# Side-chain replacements in a minibinder against ribonuclease P protein

The target is the ribonuclease P protein component from Micrococcales.

Target sequence: MLPARFRMRHGDEFAQAISSGARSSTRRVVVHFFTGSTRAETARVGFVVSKAVGGAVQRNQVKRRLRAVMAEDLTELPTGAEVVVRALPSAAGASFAELRGDLRRSWRRAQEKDHRRHGSRVPTGGRVR

Starting binder sequence: SSEEMFEFVEIAEQFDDPKEIIRFYYAAVKEEVERNNLSPGEARRFAREYGEPFMEILREKLQ

Backbone model:
Amino acid sequence: MLPARFRMRHGDEFAQAISSGARSSTRRVVVHFFTGSTRAETARVGFVVSKAVGGAVQRNQVKRRLRAVMAEDLTELPTGAEVVVRALPSAAGASFAELRGDLRRSWRRAQEKDHRRHGSRVPTGGRVR
Amino acid sequence: SSEEMFEFVEIAEQFDDPKEIIRFYYAAVKEEVERNNLSPGEARRFAREYGEPFMEILREKLQ
Repeated sequence: MLPARFRMRHGDEFAQAISSGARSSTRRVVVHFFTGSTRAETARVGFVVSKAVGGAVQRNQVKRRLRAVMAEDLTELPTGAEVVVRALPSAAGASFAELRGDLRRSWRRAQEKDHRRHGSRVPTGGRVR
Repeated sequence: SSEEMFEFVEIAEQFDDPKEIIRFYYAAVKEEVERNNLSPGEARRFAREYGEPFMEILREKLQ
């Protein structure tokens, strides 16, 4: 289970991760991965499940499974990371093993992309003027 | 774009608290302005276009 202190709750955190994070997807999930200097706290992980996945019960089930996967990987997340996980419609039919594989590949890929971008973001000289 | 709008709507709809919907909308507009170096006029147009789905979601949550 994902501990409450790691759960993303505020809209501005979601907006930051979506807009400024690195994006990686599989056929079942999309991950937005953002690290920045504005936070020195624990990682925050948010979950969004497309309405096309199904009804409320199905969407809650998918969300619970994605939380379980991220809870297994929690110690690998950098301090202050803001991670948004979006379930796509095909997540509804996936086994837990398939979701786990997709989500792990996605978030690790997104983190790698974000890491490459992080150094260029901080000294953003072209944008600061 | 229609993809950004779709993502925007999906995220906003998950919040039960109208304050978080507003917080998300404002932050999303701010990030878009900064990411794309929008002029004040472009920023106002963007905010208006993306504001309509936001207002609909708020109306539904406030009922």

All structures and binding outcomes described here are computed predictions, not laboratory measurements.

## Round 1: E34R

The starting design is the first reference. Its E34, in helix 2, makes no lasting contact with the target. With arginine there, predicted binding is essentially unchanged, so E34 stays. R34 forms a hydrogen bond to target S20, which apparently adds little.

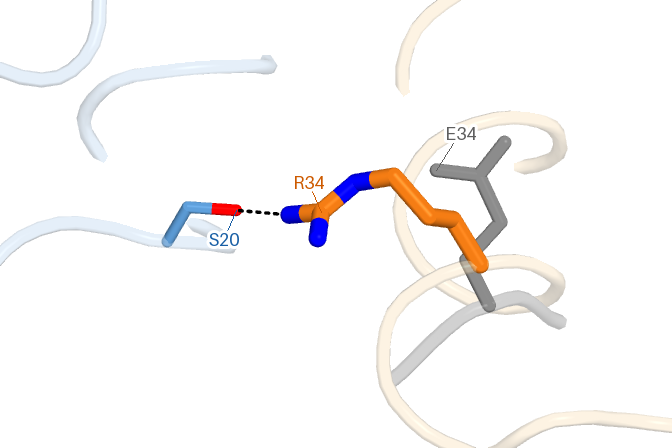
E34R beside target S20, with the old side chain in gray, the new one in orange and target residues in blue. Throughout, dashed lines are the polar contacts of just the one model drawn; the text counts only contacts that most of the models share.

## Round 2: F24L

Binder F24, in helix 2, rests against target G11, F14 and A15. The leucine variant is a better predicted binder and becomes the reference.

L24 touches only G11 and A15, and contacts shift along binder helix 1. E4 meets target I18 as I11 leaves it, F8 reaches target A15, and Q14 hydrogen-bonds to the backbone of target F47. The smaller hydrophobic side chain may let both helices settle more comfortably.

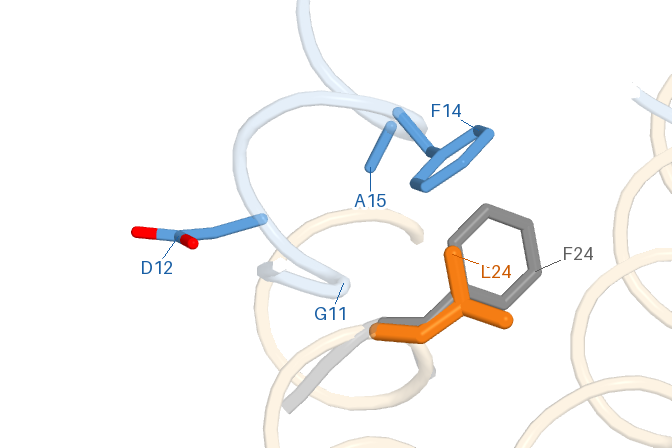
F24L with target G11, D12, F14 and A15.

## Round 3: E20L

E20, in binder helix 2, lies against target H10 and hydrogen-bonds to both that residue and the G11 backbone. Leucine sharply reduces predicted binding and is dropped. The variant has no reliable modelled placement on the target. Leucine's side chain cannot form hydrogen bonds, so the replacement probably removes a polar anchor.

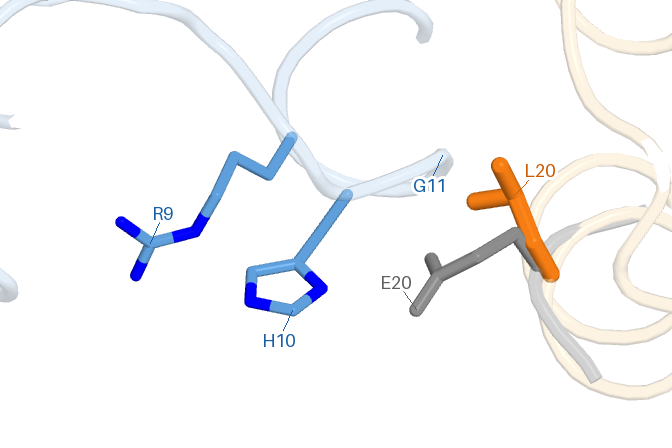
E20L laid onto the reference pose, with target R9, H10 and G11.

## Round 4: E31L

Farther along helix 2, binder E31 touches target S19 and hydrogen-bonds to S20. Predicted binding is improved with leucine, and E31L joins the reference. L31 gives up the hydrogen bond and lies across target A15, Q16 and S19. Nonpolar coverage of this helical surface seems to be worth more than the polar link.

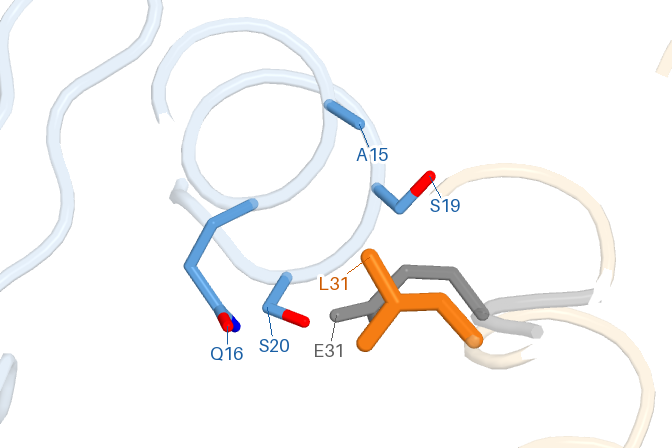
E31L with target A15, Q16, S19 and S20.

## Round 5: R35K

Binder R35, in helix 2, donates a hydrogen bond to the backbone of target S19. Lysine makes no appreciable difference to predicted binding, and R35 remains. K35 preserves both the bond and the positive charge, which likely explains the tie.

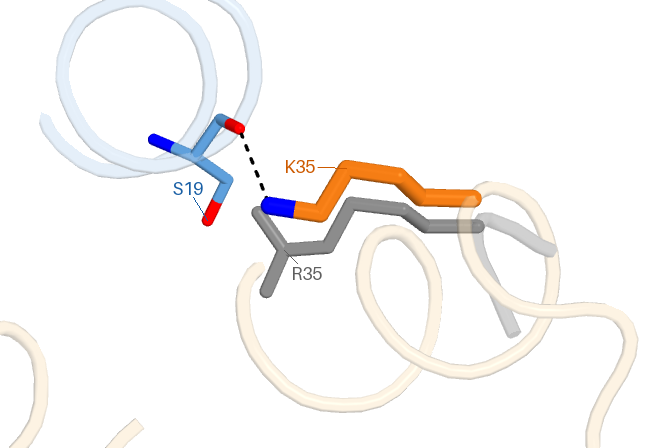
R35K beside target S19.

## Round 6: E4A and R35E

E4, in binder helix 1, touches target I18, while binder R35 bonds to the target S19 backbone. Changing them to alanine and glutamate gives a far poorer predicted binder, and neither replacement is kept.

Neither new residue holds a target contact. Binder F15 gains contact with target H10, but binder L24 and L31 lose target A15, and binder A27 loses target D12. Helix 2 appears to loosen, perhaps because glutamate cannot donate the backbone hydrogen bond and adds negative charge. The two replacements' effects cannot be separated, however.

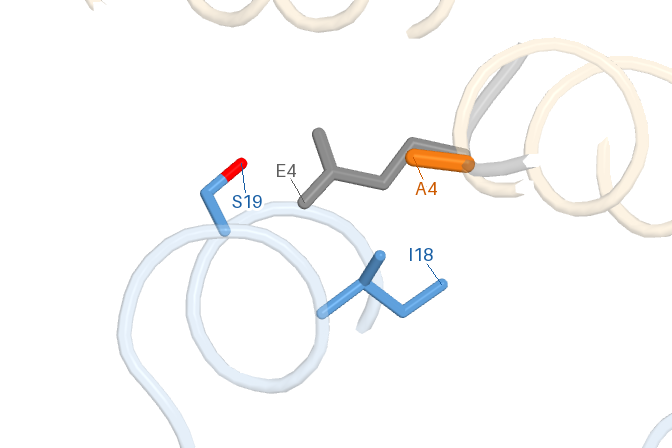
E4A with target I18 and S19.

## Round 7: Y50L

Y50 sits in binder helix 3, without a stable target contact. Leucine improves predicted binding and is carried forward. L50 also stays off the target, although binder I11 regains target I18. The contacts do not clearly explain the gain, which could come from altered packing within the binder.

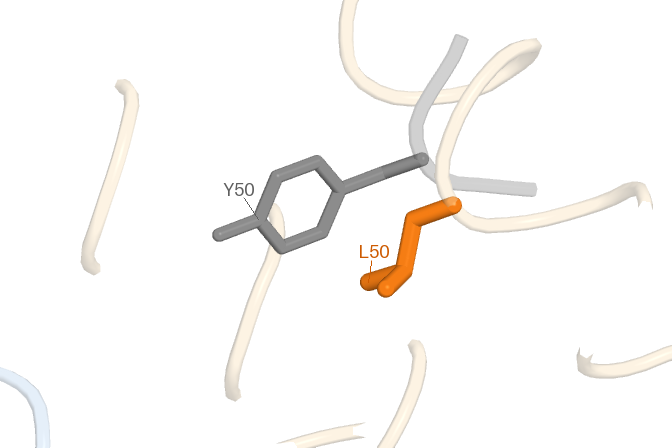
Y50L, with no target residue close enough to draw.

## Round 8: E4K and I11A

Both replacements fall in binder helix 1, where E4 touches target I18 and I11 nestles against target F14, I18 and V48. Together they yield a better predicted binder, which becomes the reference.

K4 lies against target S19 and hydrogen-bonds to its backbone, while A11 retains only F14. Binder F8 and E32 also engage S19. Meanwhile, binder E13 stops packing against target K51, and binder Q14 loses its bond to target F47. A smaller residue at 11 and a hydrogen-bond donor at 4 may favor a shift toward S19, but the credit belongs to the pair.

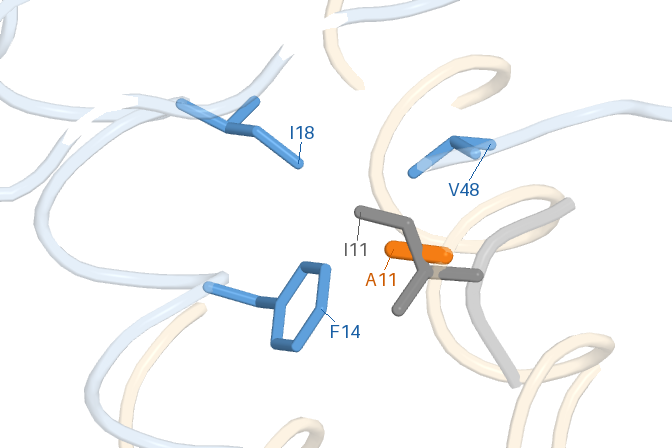
I11A with target F14, I18 and V48.

## Round 9: F15L and L24M

Binder F15, in the loop after helix 1, covers target R9, H10, G11 and F14, and binder L24 meets target G11 and A15. With leucine at 15 and methionine at 24, predicted binding stays about level, so the reference stands.

L15 touches only F14, and M24 touches G11 and F14. Binder K4 gains target I18, while binder A11 loses target F14. This patch seems to accept different arrangements of hydrophobic side chains.

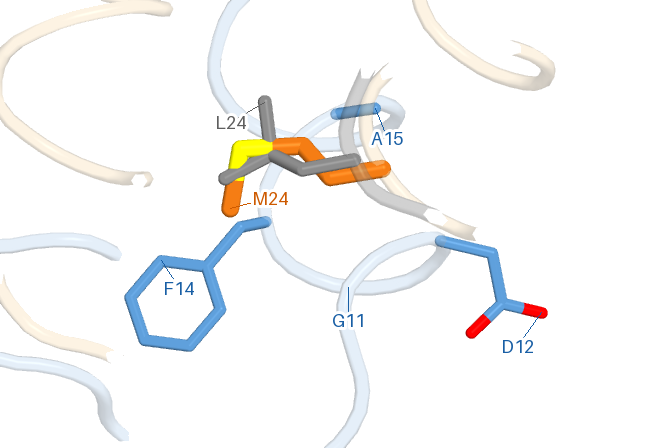
L24M with target G11, D12, F14 and A15.

## Round 10: E20Q

Binder E20 hydrogen-bonds to target H10 and the G11 backbone. Its neutral counterpart, glutamine, gives a comparable predicted binder and is not adopted. Q20 loses the H10 bond but still lies against that residue and bonds to G11; binder R23 comes away from target D12. Set beside E20L, this suggests that the backbone hydrogen bond matters more than the charge.

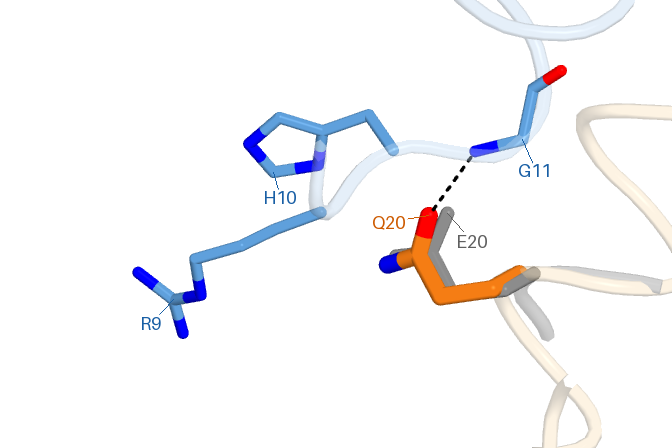
E20Q with target R9, H10 and G11.

## Round 11: E3D

E3, early in binder helix 1, forms salt bridges with target R23 and R86. Shortening it to aspartate leaves predicted binding much the same, and E3 is retained. D3 has no persistent target contact. The bridges may be dispensable because binder E7 pairs with the same arginines.

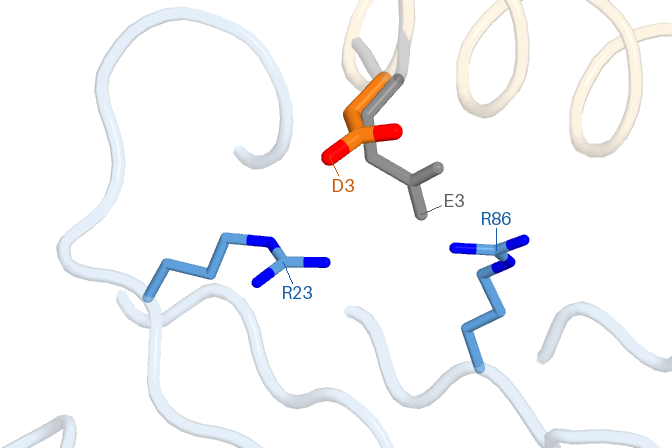
E3D with target R23 and R86.

## Round 12: E10S

In helix 1, binder E10 touches and hydrogen-bonds to target S50 and forms a salt bridge with R86. The serine variant is neither a better nor a poorer predicted binder, so E10 stays. S10 only grazes target V48 and S50, and binder K4 shifts its packing from target S19 to I18, bonding to the I18 backbone. The lost polar contacts may offer little advantage over contact with water.

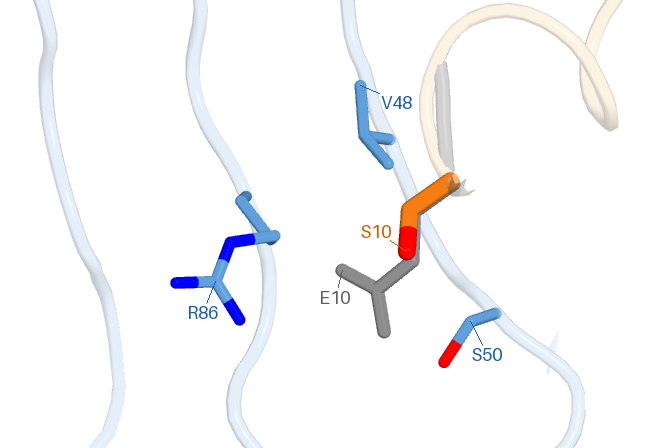
E10S with target V48, S50 and R86.

## Round 13: M5I

Binder M5, in helix 1, has no regular partner on the target. Predicted binding is about unchanged with isoleucine, and the reference holds. I5 makes no steady contact either, probably explaining the tolerance. Its neighbor K4 moves its packing and backbone hydrogen bond from target S19 to I18.

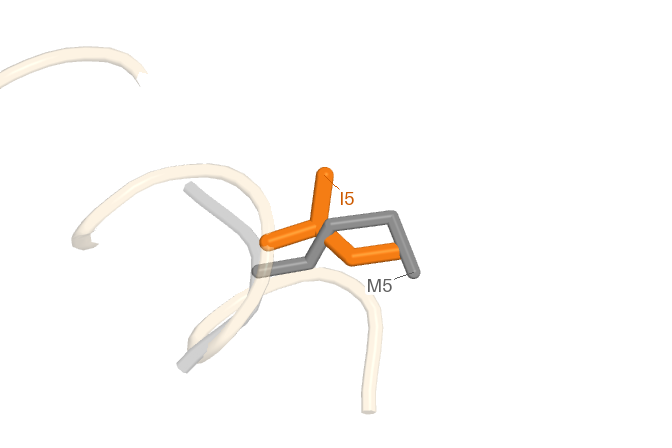
M5I, with no target residue near enough to show.

## Round 14: L24E and A27R

In helix 2, binder L24 sits against target G11 and A15, and binder A27 against target D12. Introducing glutamate and arginine greatly reduces predicted binding, and both are discarded.

No dependable model of the complex emerges. Burying a charge at 24 would plausibly be costly, and arginine at 27 might crowd the interface despite the acidic D12 nearby. Either or both could be responsible.

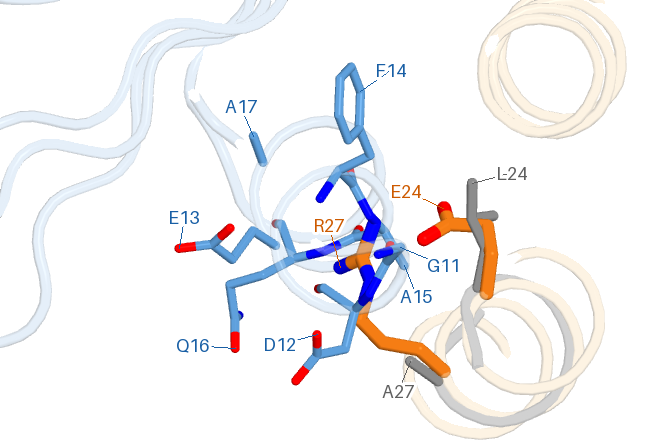
L24E and A27R laid onto the reference pose, with target residues G11 through A17.

## Round 15: R35M

This replacement swaps binder R35, which bonds to the target S19 backbone, for uncharged methionine. Predicted binding holds steady, and R35 is kept. M35 merely brushes target S19 and S20, so neither the bond nor the positive charge appears essential. Loss of that bond alone is therefore unlikely to explain round 6.

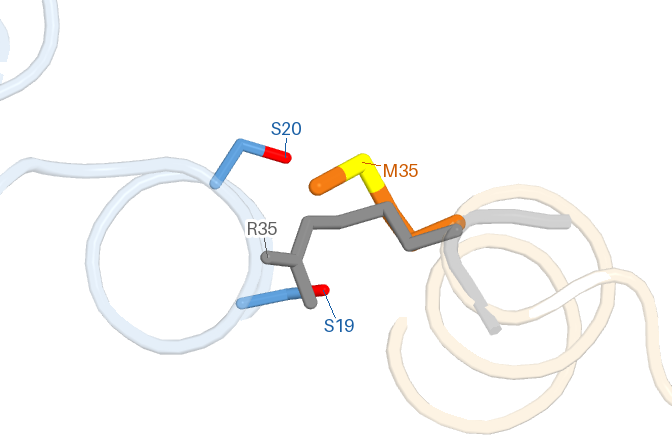
R35M with target S19 and S20.

## Round 16: A27H

Binder A27 rests on target D12. Histidine produces a similar predicted binder, leaving the reference as it is. H27 keeps the D12 contact, suggesting that a larger side chain fits here but adds little.

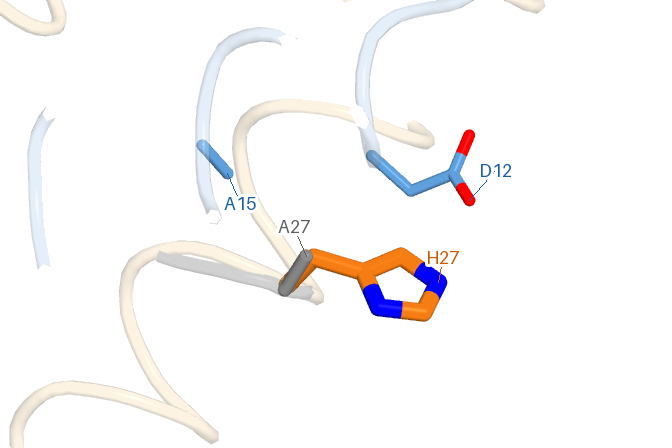
A27H with target D12 and A15.

## The resulting design

The best design overall carries E4K, I11A, F24L, E31L and Y50L. It is a far better predicted binder than the start, and its interface is modelled with confidence.

Final sequence: SSEKMFEFVEAAEQFDDPKEIIRLYYAAVKLEVERNNLSPGEARRFARELGEPFMEILREKLQ

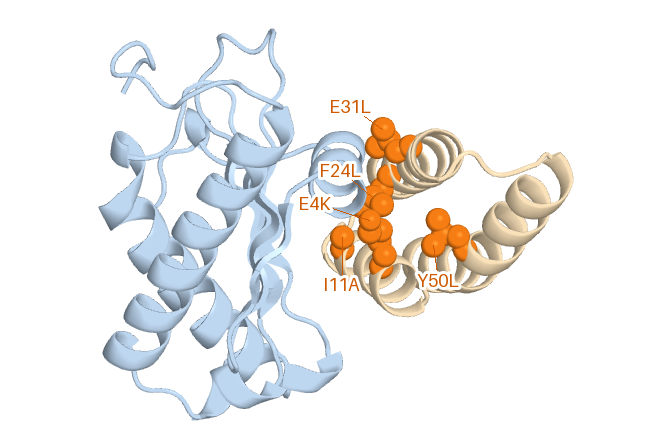
The whole final complex, with the target in pale blue, the binder in pale orange and side chains that differ from the start as orange spheres.

## What this target wants from a binder

The predictions favor a hydrophobic face against the target helix spanning G11 to S20, supplied by binder F8, A11, F15, L24 and L31. Fit seems to count for more than bulk: leucine is preferred to phenylalanine at 24, and alanine at 11 is favored when paired with lysine at 4. Leucine is also preferred to glutamate at 31 and, away from the interface, to tyrosine at 50.

Around that face, the predictions favor a hydrogen-bonding side chain at binder position 20, either glutamate or glutamine, to meet the target G11 backbone. Binder K4, E32 and R35 bond to target S19, though position 35 also accepts lysine or methionine. Acidic binder E3, E7 and E10 face the basic patch of target R23 and R86. The bridges from E3 or E10 can be given up separately, while E7 is untested.

The changes to avoid, according to the predictions, are leucine at 20, the charged pair L24E and A27R, and the combination of E4A with R35E.